Interviewer: Let's open with the two chains. The target is an ArsR-family transcriptional regulator from Archaea, possibly one domain of it.
Target sequence: MLKQETDKLELKAKLFRGFGDMTRLSILESIIDEEKTVTDISQKVKQSQSNVSNHLSCLLECGLVKIRKDGKNRFYSIGDKRVVKLLKQGDDILSDIADGIYSCVNYKK
The binder is a minibinder, a small helical protein.
Starting binder sequence: MSKVKPYVKEAMEKIKKEFDEAIEKGDKKAAREAQKEARNVFDKAEDENDLAAVYILPSEMLSKYLEMLRN

Predicted starting complex, target first:
Amino acid sequence: MLKQETDKLELKAKLFRGFGDMTRLSILESIIDEEKTVTDISQKVKQSQSNVSNHLSCLLECGLVKIRKDGKNRFYSIGDKRVVKLLKQGDDILSDIADGIYSCVNYKK
Amino acid sequence: MSKVKPYVKEAMEKIKKEFDEAIEKGDKKAAREAQKEARNVFDKAEDENDLAAVYILPSEMLSKYLEMLRN
């Protein structure tokens, strides 16, 4: 693999790993409608503030969220509106293949 | 905030009604059709305000659809 292609793939993998966690997905979805503080996000996704803060640090590094400081408050929002489009495309794929997902993971009782 | 275009708001309200009726009846085909209608509205949305409005309802609909499939 060429060095330039390896760098692109590594960055692309880092971007998609930003989505690859249930808590991170919940955090992203919680701020689509408006920016929120760690406290507000923690309450919405029902996770500790320290856990949410750690995930937000990763999401910020990946560019999936951005931060706005207002005095001592830190407000997190979606980093780019195309992130919302990516989340929606994932939901559309999920809805189209839902029966296969349940069968594959042996979810039925 | 009235930045959401009226036709988007009206379409999403209609789709929600169709979807909720389908879930109540256990009608998978009707539920899928409502989801596809919502997808068409989302595909046309470009404004930040419209995108948030057309994301939230279909996301909630997907959760209900998956719950229906589980049963």
How does it sit?

Designer: The binder lays its second and third helices against a long helical stretch of the target, from K81 to Y102, and also reaches the target's E29 and I32. Binder Y55 is central: it hydrogen-bonds to the target's E29 and D91 and packs among I32, V84, L87 and K88. On one side, binder F42 and L51 lie over target lysines. On the other, binder L62 and L69 cover greasy patches around the target's L94, A98 and Y102. Binder R32 and R39 pair with target acids. All of this is modelled: both the complexes and the binding outcomes are computed predictions, not measurements.

Interviewer: The first round makes two edits together, F42M and R70E. What do the old residues do?

Designer: Binder F42 packs on the target's K85 and K88, while R70, near the end of helix 3, has no steady target contact. The pair is predicted to weaken binding, so the baseline stays as it is. Neither new side chain gets a confident placement. Losing the flat aromatic ring over the lysines may contribute, but R70E changes a charge at the same time, so the blame can't be assigned.

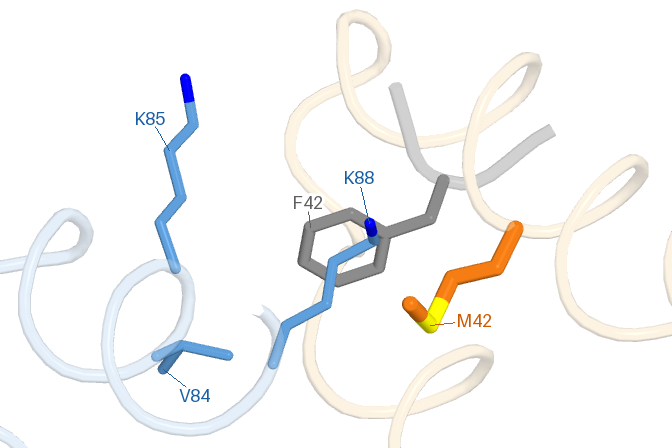
Close-up of F42M, with the old side chain in gray, the new one in orange and the target's V84, K85 and K88 in blue. Here and below, any dashes link polar atoms that lie close in one sampled model; the text goes by what most predictions agree on, which may be fewer bonds.

Interviewer: Next is E48Q, a single edit at the start of helix 3. Does E48 hold anything?

Designer: Nothing steady on the target. Computed binding stays about level, and the baseline is kept. In the model, the Q48 side chain gains a hydrogen bond to the backbone of the target's I32. That contact probably adds too little to shift the prediction.

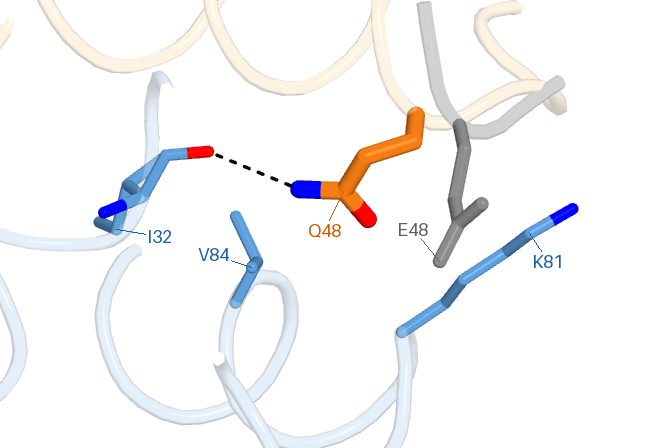
Close-up of E48Q beside the target's I32, K81 and V84.

Interviewer: Then A52L and R70Q go in together. Binder A52 is a small residue packed on the target's I32, and R70 still has no steady partner. Does a larger greasy side chain help?

Designer: Not in this combination: computed binding goes down, and both edits are dropped. Neither L52 nor Q70 is placed confidently. The space beside I32 may be too tight for leucine, though the round can't separate that from the loss of charge at position 70.

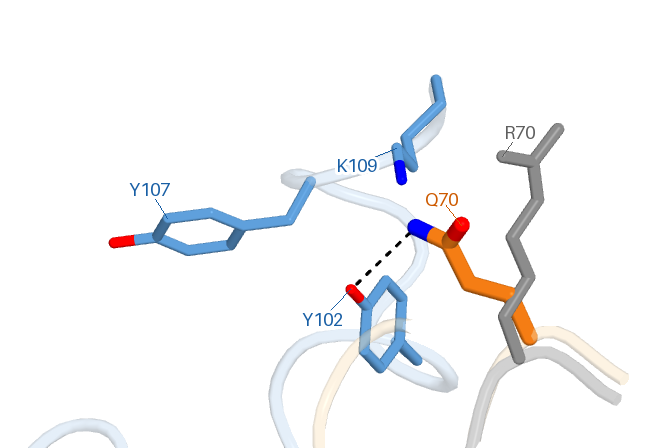
Close-up of R70Q, with the target's Y102, Y107 and K109 drawn.

Interviewer: L51F comes next. Binder L51 packs on the target's K81 and K85. Could an aromatic ring do more there?

Designer: The model says no. The edit is predicted to impair binding, and L51 stays in the baseline. F51 has no confident placement, so the contacts give little to go on. One possibility is that the bulkier ring doesn't fit well at this spot.

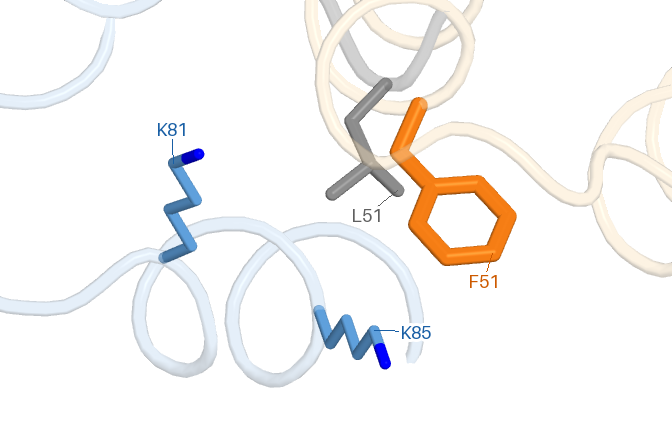
Close-up of L51F near the target's K81 and K85.

Interviewer: Now a pair on helix 3, P58M with L66F. What are they replacing?

Designer: Binder P58 packs on the target's K88, and L66 only grazes L94, A98 and Y102. With both edits in, the modelled interaction gets stronger, and both are carried forward into a new baseline. M58 keeps the K88 contact, while F66 now packs firmly on L94 and A98. Elsewhere, binder D43 forms a salt bridge with K88, and binder I56 packs on I32. The larger ring at 66 plausibly covers more of the greasy surface, but the two edits are never tested apart, so they share the credit.

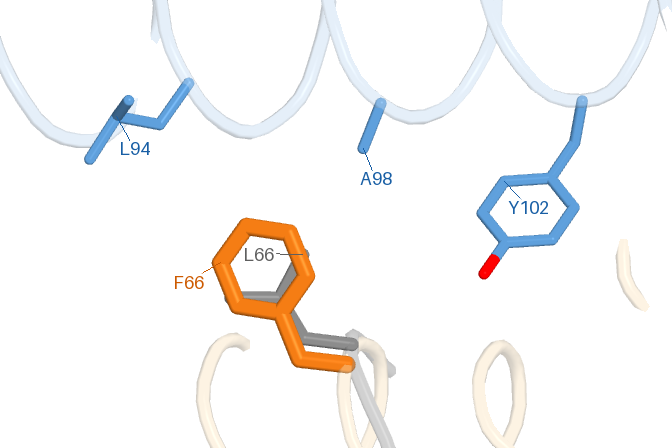
Close-up of L66F facing the target's L94, A98 and Y102.

Interviewer: Back to position 51 with L51N. In this baseline, L51 packs on the target's K85. What does a short polar side chain do?

Designer: Very little, by this prediction: binding comes out about the same, and L51 is retained. N51 makes only light contact with the target's V84 and K85, while binder Y55 picks up packing on D91. Perhaps this spot tolerates a polar side chain because its neighbors include lysines.

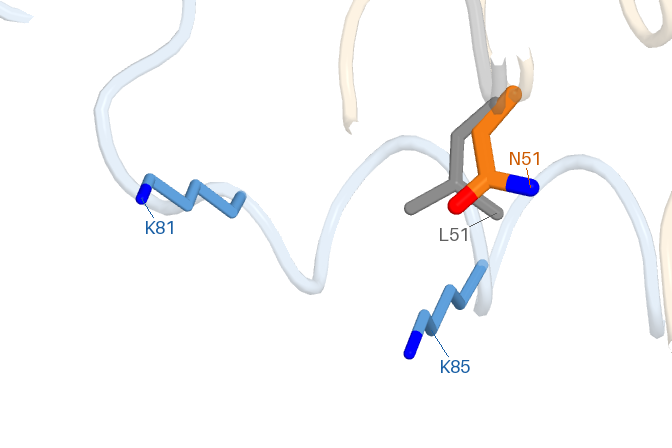
Close-up of L51N with the target's K81 and K85.

Interviewer: S59I puts a greasy, branched side chain where a small serine lightly touches the target's E29 and D91. How does that fare?

Designer: It is predicted to weaken binding, so S59 remains. Yet the model shows more contact in places: I59 packs on E29, and binder Y65 gains a hydrogen bond to D99. Binder Y55, however, gives up its hydrogen bond to E29 and makes one to the backbone of L87 instead. A likely reading is that the bulkier, nonpolar isoleucine suits this acidic spot poorly and disturbs Y55.

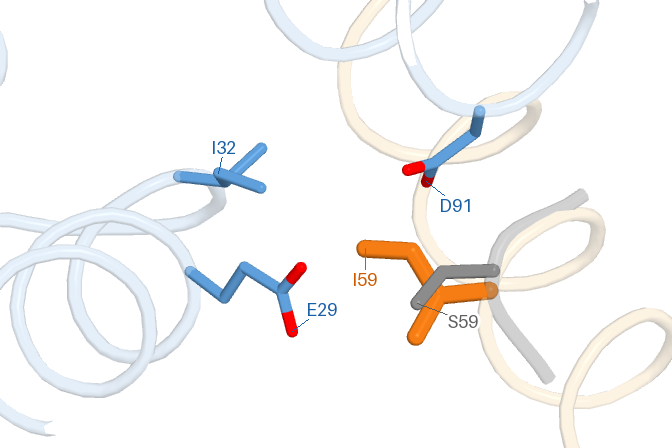
Close-up of S59I among the target's E29, I32 and D91.

Interviewer: R39S looks risky. Binder R39 packs on the target's D92 and forms salt bridges with D92 and D96, though it also sits close to K88, which has the same charge. Is serine enough?

Designer: In the model, it is more than enough. Computed binding goes up, and S39 joins the baseline. The serine hydrogen-bonds to both K88 and D92, and binder Y55 packs on D91. The salt bridges are gone, but so is the repulsion between R39 and K88, which may be why the trade pays off.

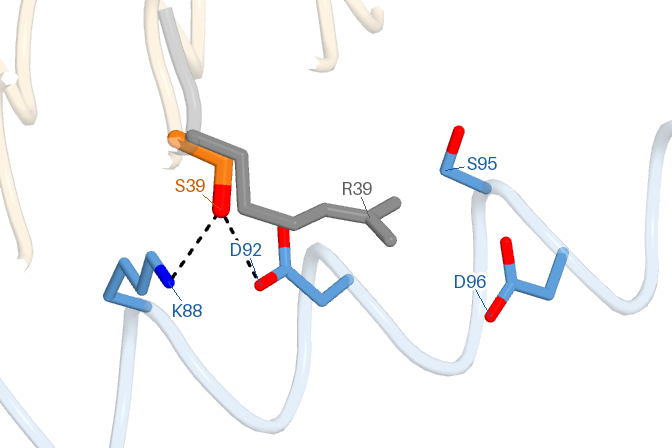
Close-up of R39S with the target's K88, D92, S95 and D96.

Interviewer: The next round stays at that position with S39L. The serine bonds to the target's K88 and D92. What if it becomes greasy?

Designer: The predicted loss is large, and S39 is kept. L39 has no confident placement. Leucine can't form side-chain hydrogen bonds, so it probably leaves the charged K88 and D92 without a partner.

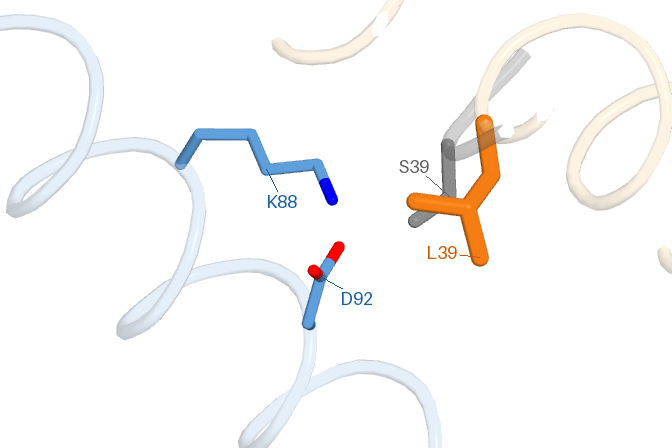
Close-up of S39L at the target's K88 and D92.

Interviewer: And S39P, with the same two hydrogen bonds at stake?

Designer: This edit, too, is predicted to impair binding severely, and the baseline doesn't move. The model gives P39 no confident placement. Proline's side chain can't hydrogen-bond either, and proline tends to disrupt a helix, so either effect could be at work in the middle of helix 2.

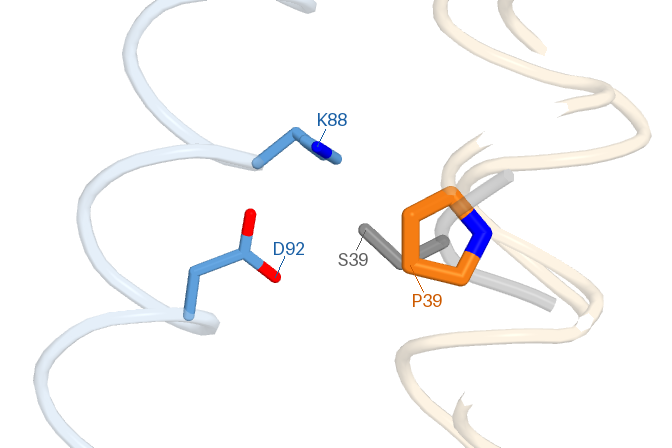
Close-up of S39P at the target's K88 and D92.

Interviewer: L51E returns to the spot over the target's K81 and K85, this time with a negative charge. Opposites attract, so is this a gain?

Designer: It comes out even: the modelled interaction is about as strong as before, and L51 stays. E51 does form a salt bridge with K85, but the backbone of binder E46 loses its hydrogen bond to K81. The new charge pairing may simply be offset by what is given up.

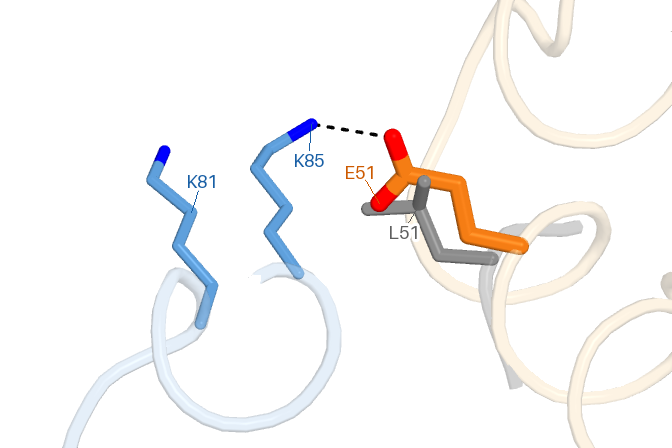
Close-up of L51E with the target's K81 and K85.

Interviewer: A45L is in the loop between helices 2 and 3, and A45 has no steady contact with the target. Can an edit there matter?

Designer: By this prediction, yes. It is expected to strengthen binding, and L45 is carried forward. But L45 doesn't touch the target steadily either, so the contacts don't explain the gain.

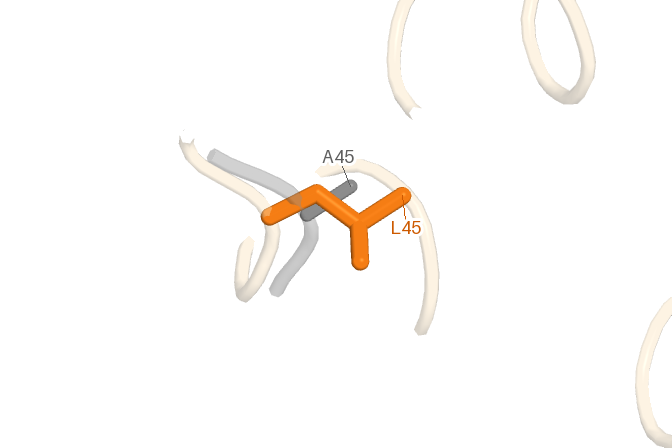
Close-up of A45L, with no target residue close enough to be drawn.

Interviewer: Another pair follows, K28Y and L62K. Binder K28 only brushes the target's D99, while L62 packs on D91, L94 and S95. Could a lysine make better use of those acids?

Designer: The pair is predicted to weaken binding, and both edits are left out. K62 does reach D91 with a salt bridge, and Y28 has no steady contact. Meanwhile binder F66 and L69 lose their packing on A98. A charge in place of a greasy side chain probably costs more packing than the salt bridge returns, although K28Y may also play a part.

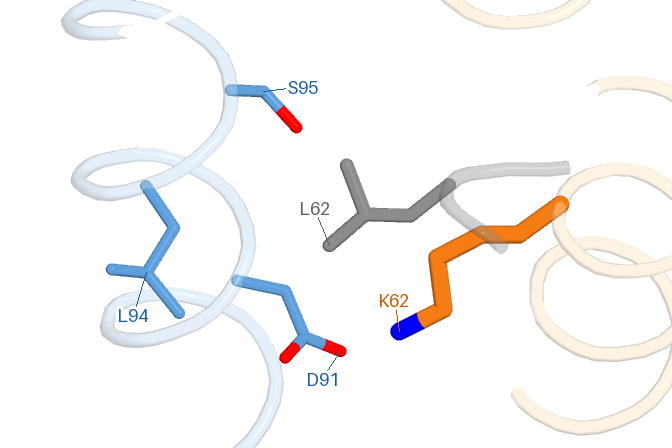
Close-up of L62K with the target's D91, L94 and S95.

Interviewer: One more try at position 39: S39D. Aspartate could pair with the target's K88, but D92 is right there too. Which wins?

Designer: D92, it seems. Computed binding drops sharply, and S39 holds its place. D39 does form a salt bridge with K88, but it also sits close to D92, which carries the same charge. That repulsion likely outweighs the attraction.

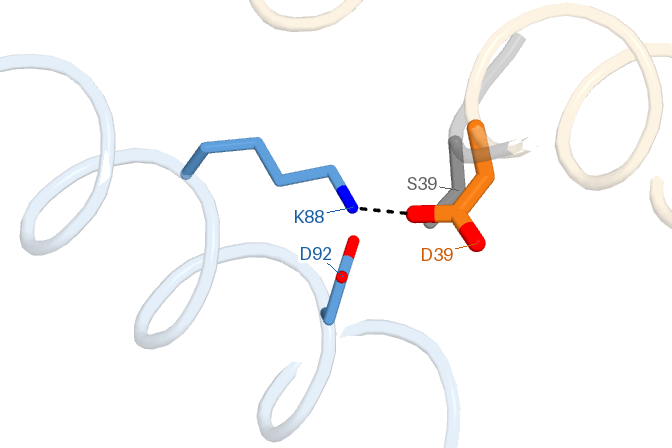
Close-up of S39D between the target's K88 and D92.

Interviewer: I56D swaps a greasy residue for an acid. Binder I56 packs on the target's I32 and D33. What follows?

Designer: The modelled interaction gets weaker, so I56 stays. D56 barely reaches D33 and no longer packs on I32. Binder E46 gains a salt bridge with K81, which doesn't rescue the prediction. An acid is a poor match for greasy I32 and acidic D33, which probably accounts for the loss.

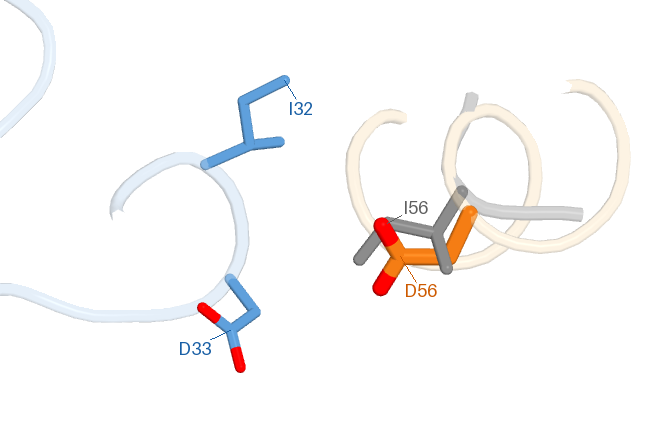
Close-up of I56D by the target's I32 and D33.

Interviewer: Then Y55N, at the residue you called central. It hydrogen-bonds to the target's E29 and D91 and packs on I32, V84, L87, K88 and D91. Can asparagine stand in?

Designer: The prediction is a heavy loss of binding, and Y55 is kept. N55 isn't placed with confidence. Asparagine is polar but much smaller and has no ring, so it likely can't fill the space that tyrosine does.

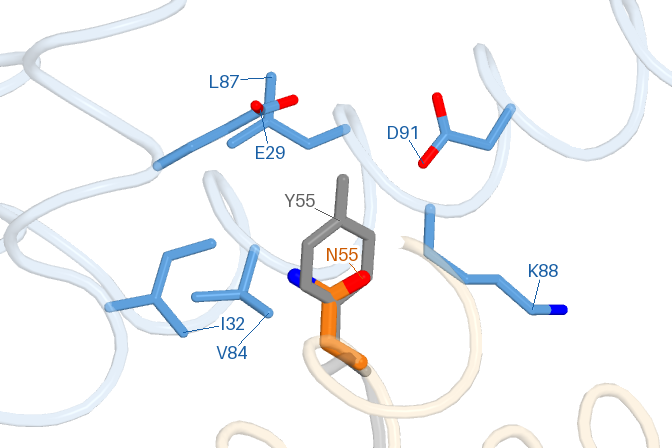
Close-up of Y55N amid the target's E29, I32, V84, L87, K88 and D91.

Interviewer: That is the last round. Where does the design end up?

Designer: The best design is the baseline after A45L. It carries P58M, L66F, R39S and A45L, and its binding is predicted to be far stronger than the starting design's.
Final binder sequence: MSKVKPYVKEAMEKIKKEFDEAIEKGDKKAAREAQKEASNVFDKLEDENDLAAVYILMSEMLSKYFEMLRN

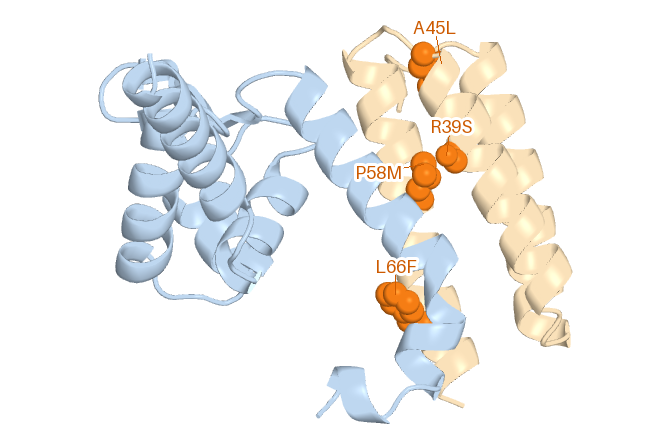
The whole final complex, with the target in pale blue, the binder in pale orange and the changed side chains at 39, 45, 58 and 66 as orange spheres.

Interviewer: So what does this target want from a binder?

Designer: The predictions favor a large aromatic side chain that can also hydrogen-bond at the center. Binder Y55 does both, between the target's E29 and D91 and over I32, V84, L87 and K88.

Position 39 favors a small, neutral, polar side chain. It faces both K88 and D92, so serine is preferred over arginine, and leucine, proline and aspartate all look much worse.

Around that center, greasy side chains are favored: I56 against I32, and L62 near L94, though the evidence on L62 comes from a paired edit. F66 suits the surface around L94, A98 and Y102, with its credit shared with M58 over K88. F42 over K85 and K88, and small A52 beside I32, also look worth keeping, but their replacements were only tried alongside changes at R70.

Position 51 is more forgiving: leucine, asparagine and glutamate come out about even, while phenylalanine looks worse. At 59, small serine is favored over isoleucine.

What to avoid is an acid beside the target's D33 or D92, bulk where the fit is close, and the assumption that a new salt bridge always pays. L45 is worth keeping on the prediction alone, with its reason still open.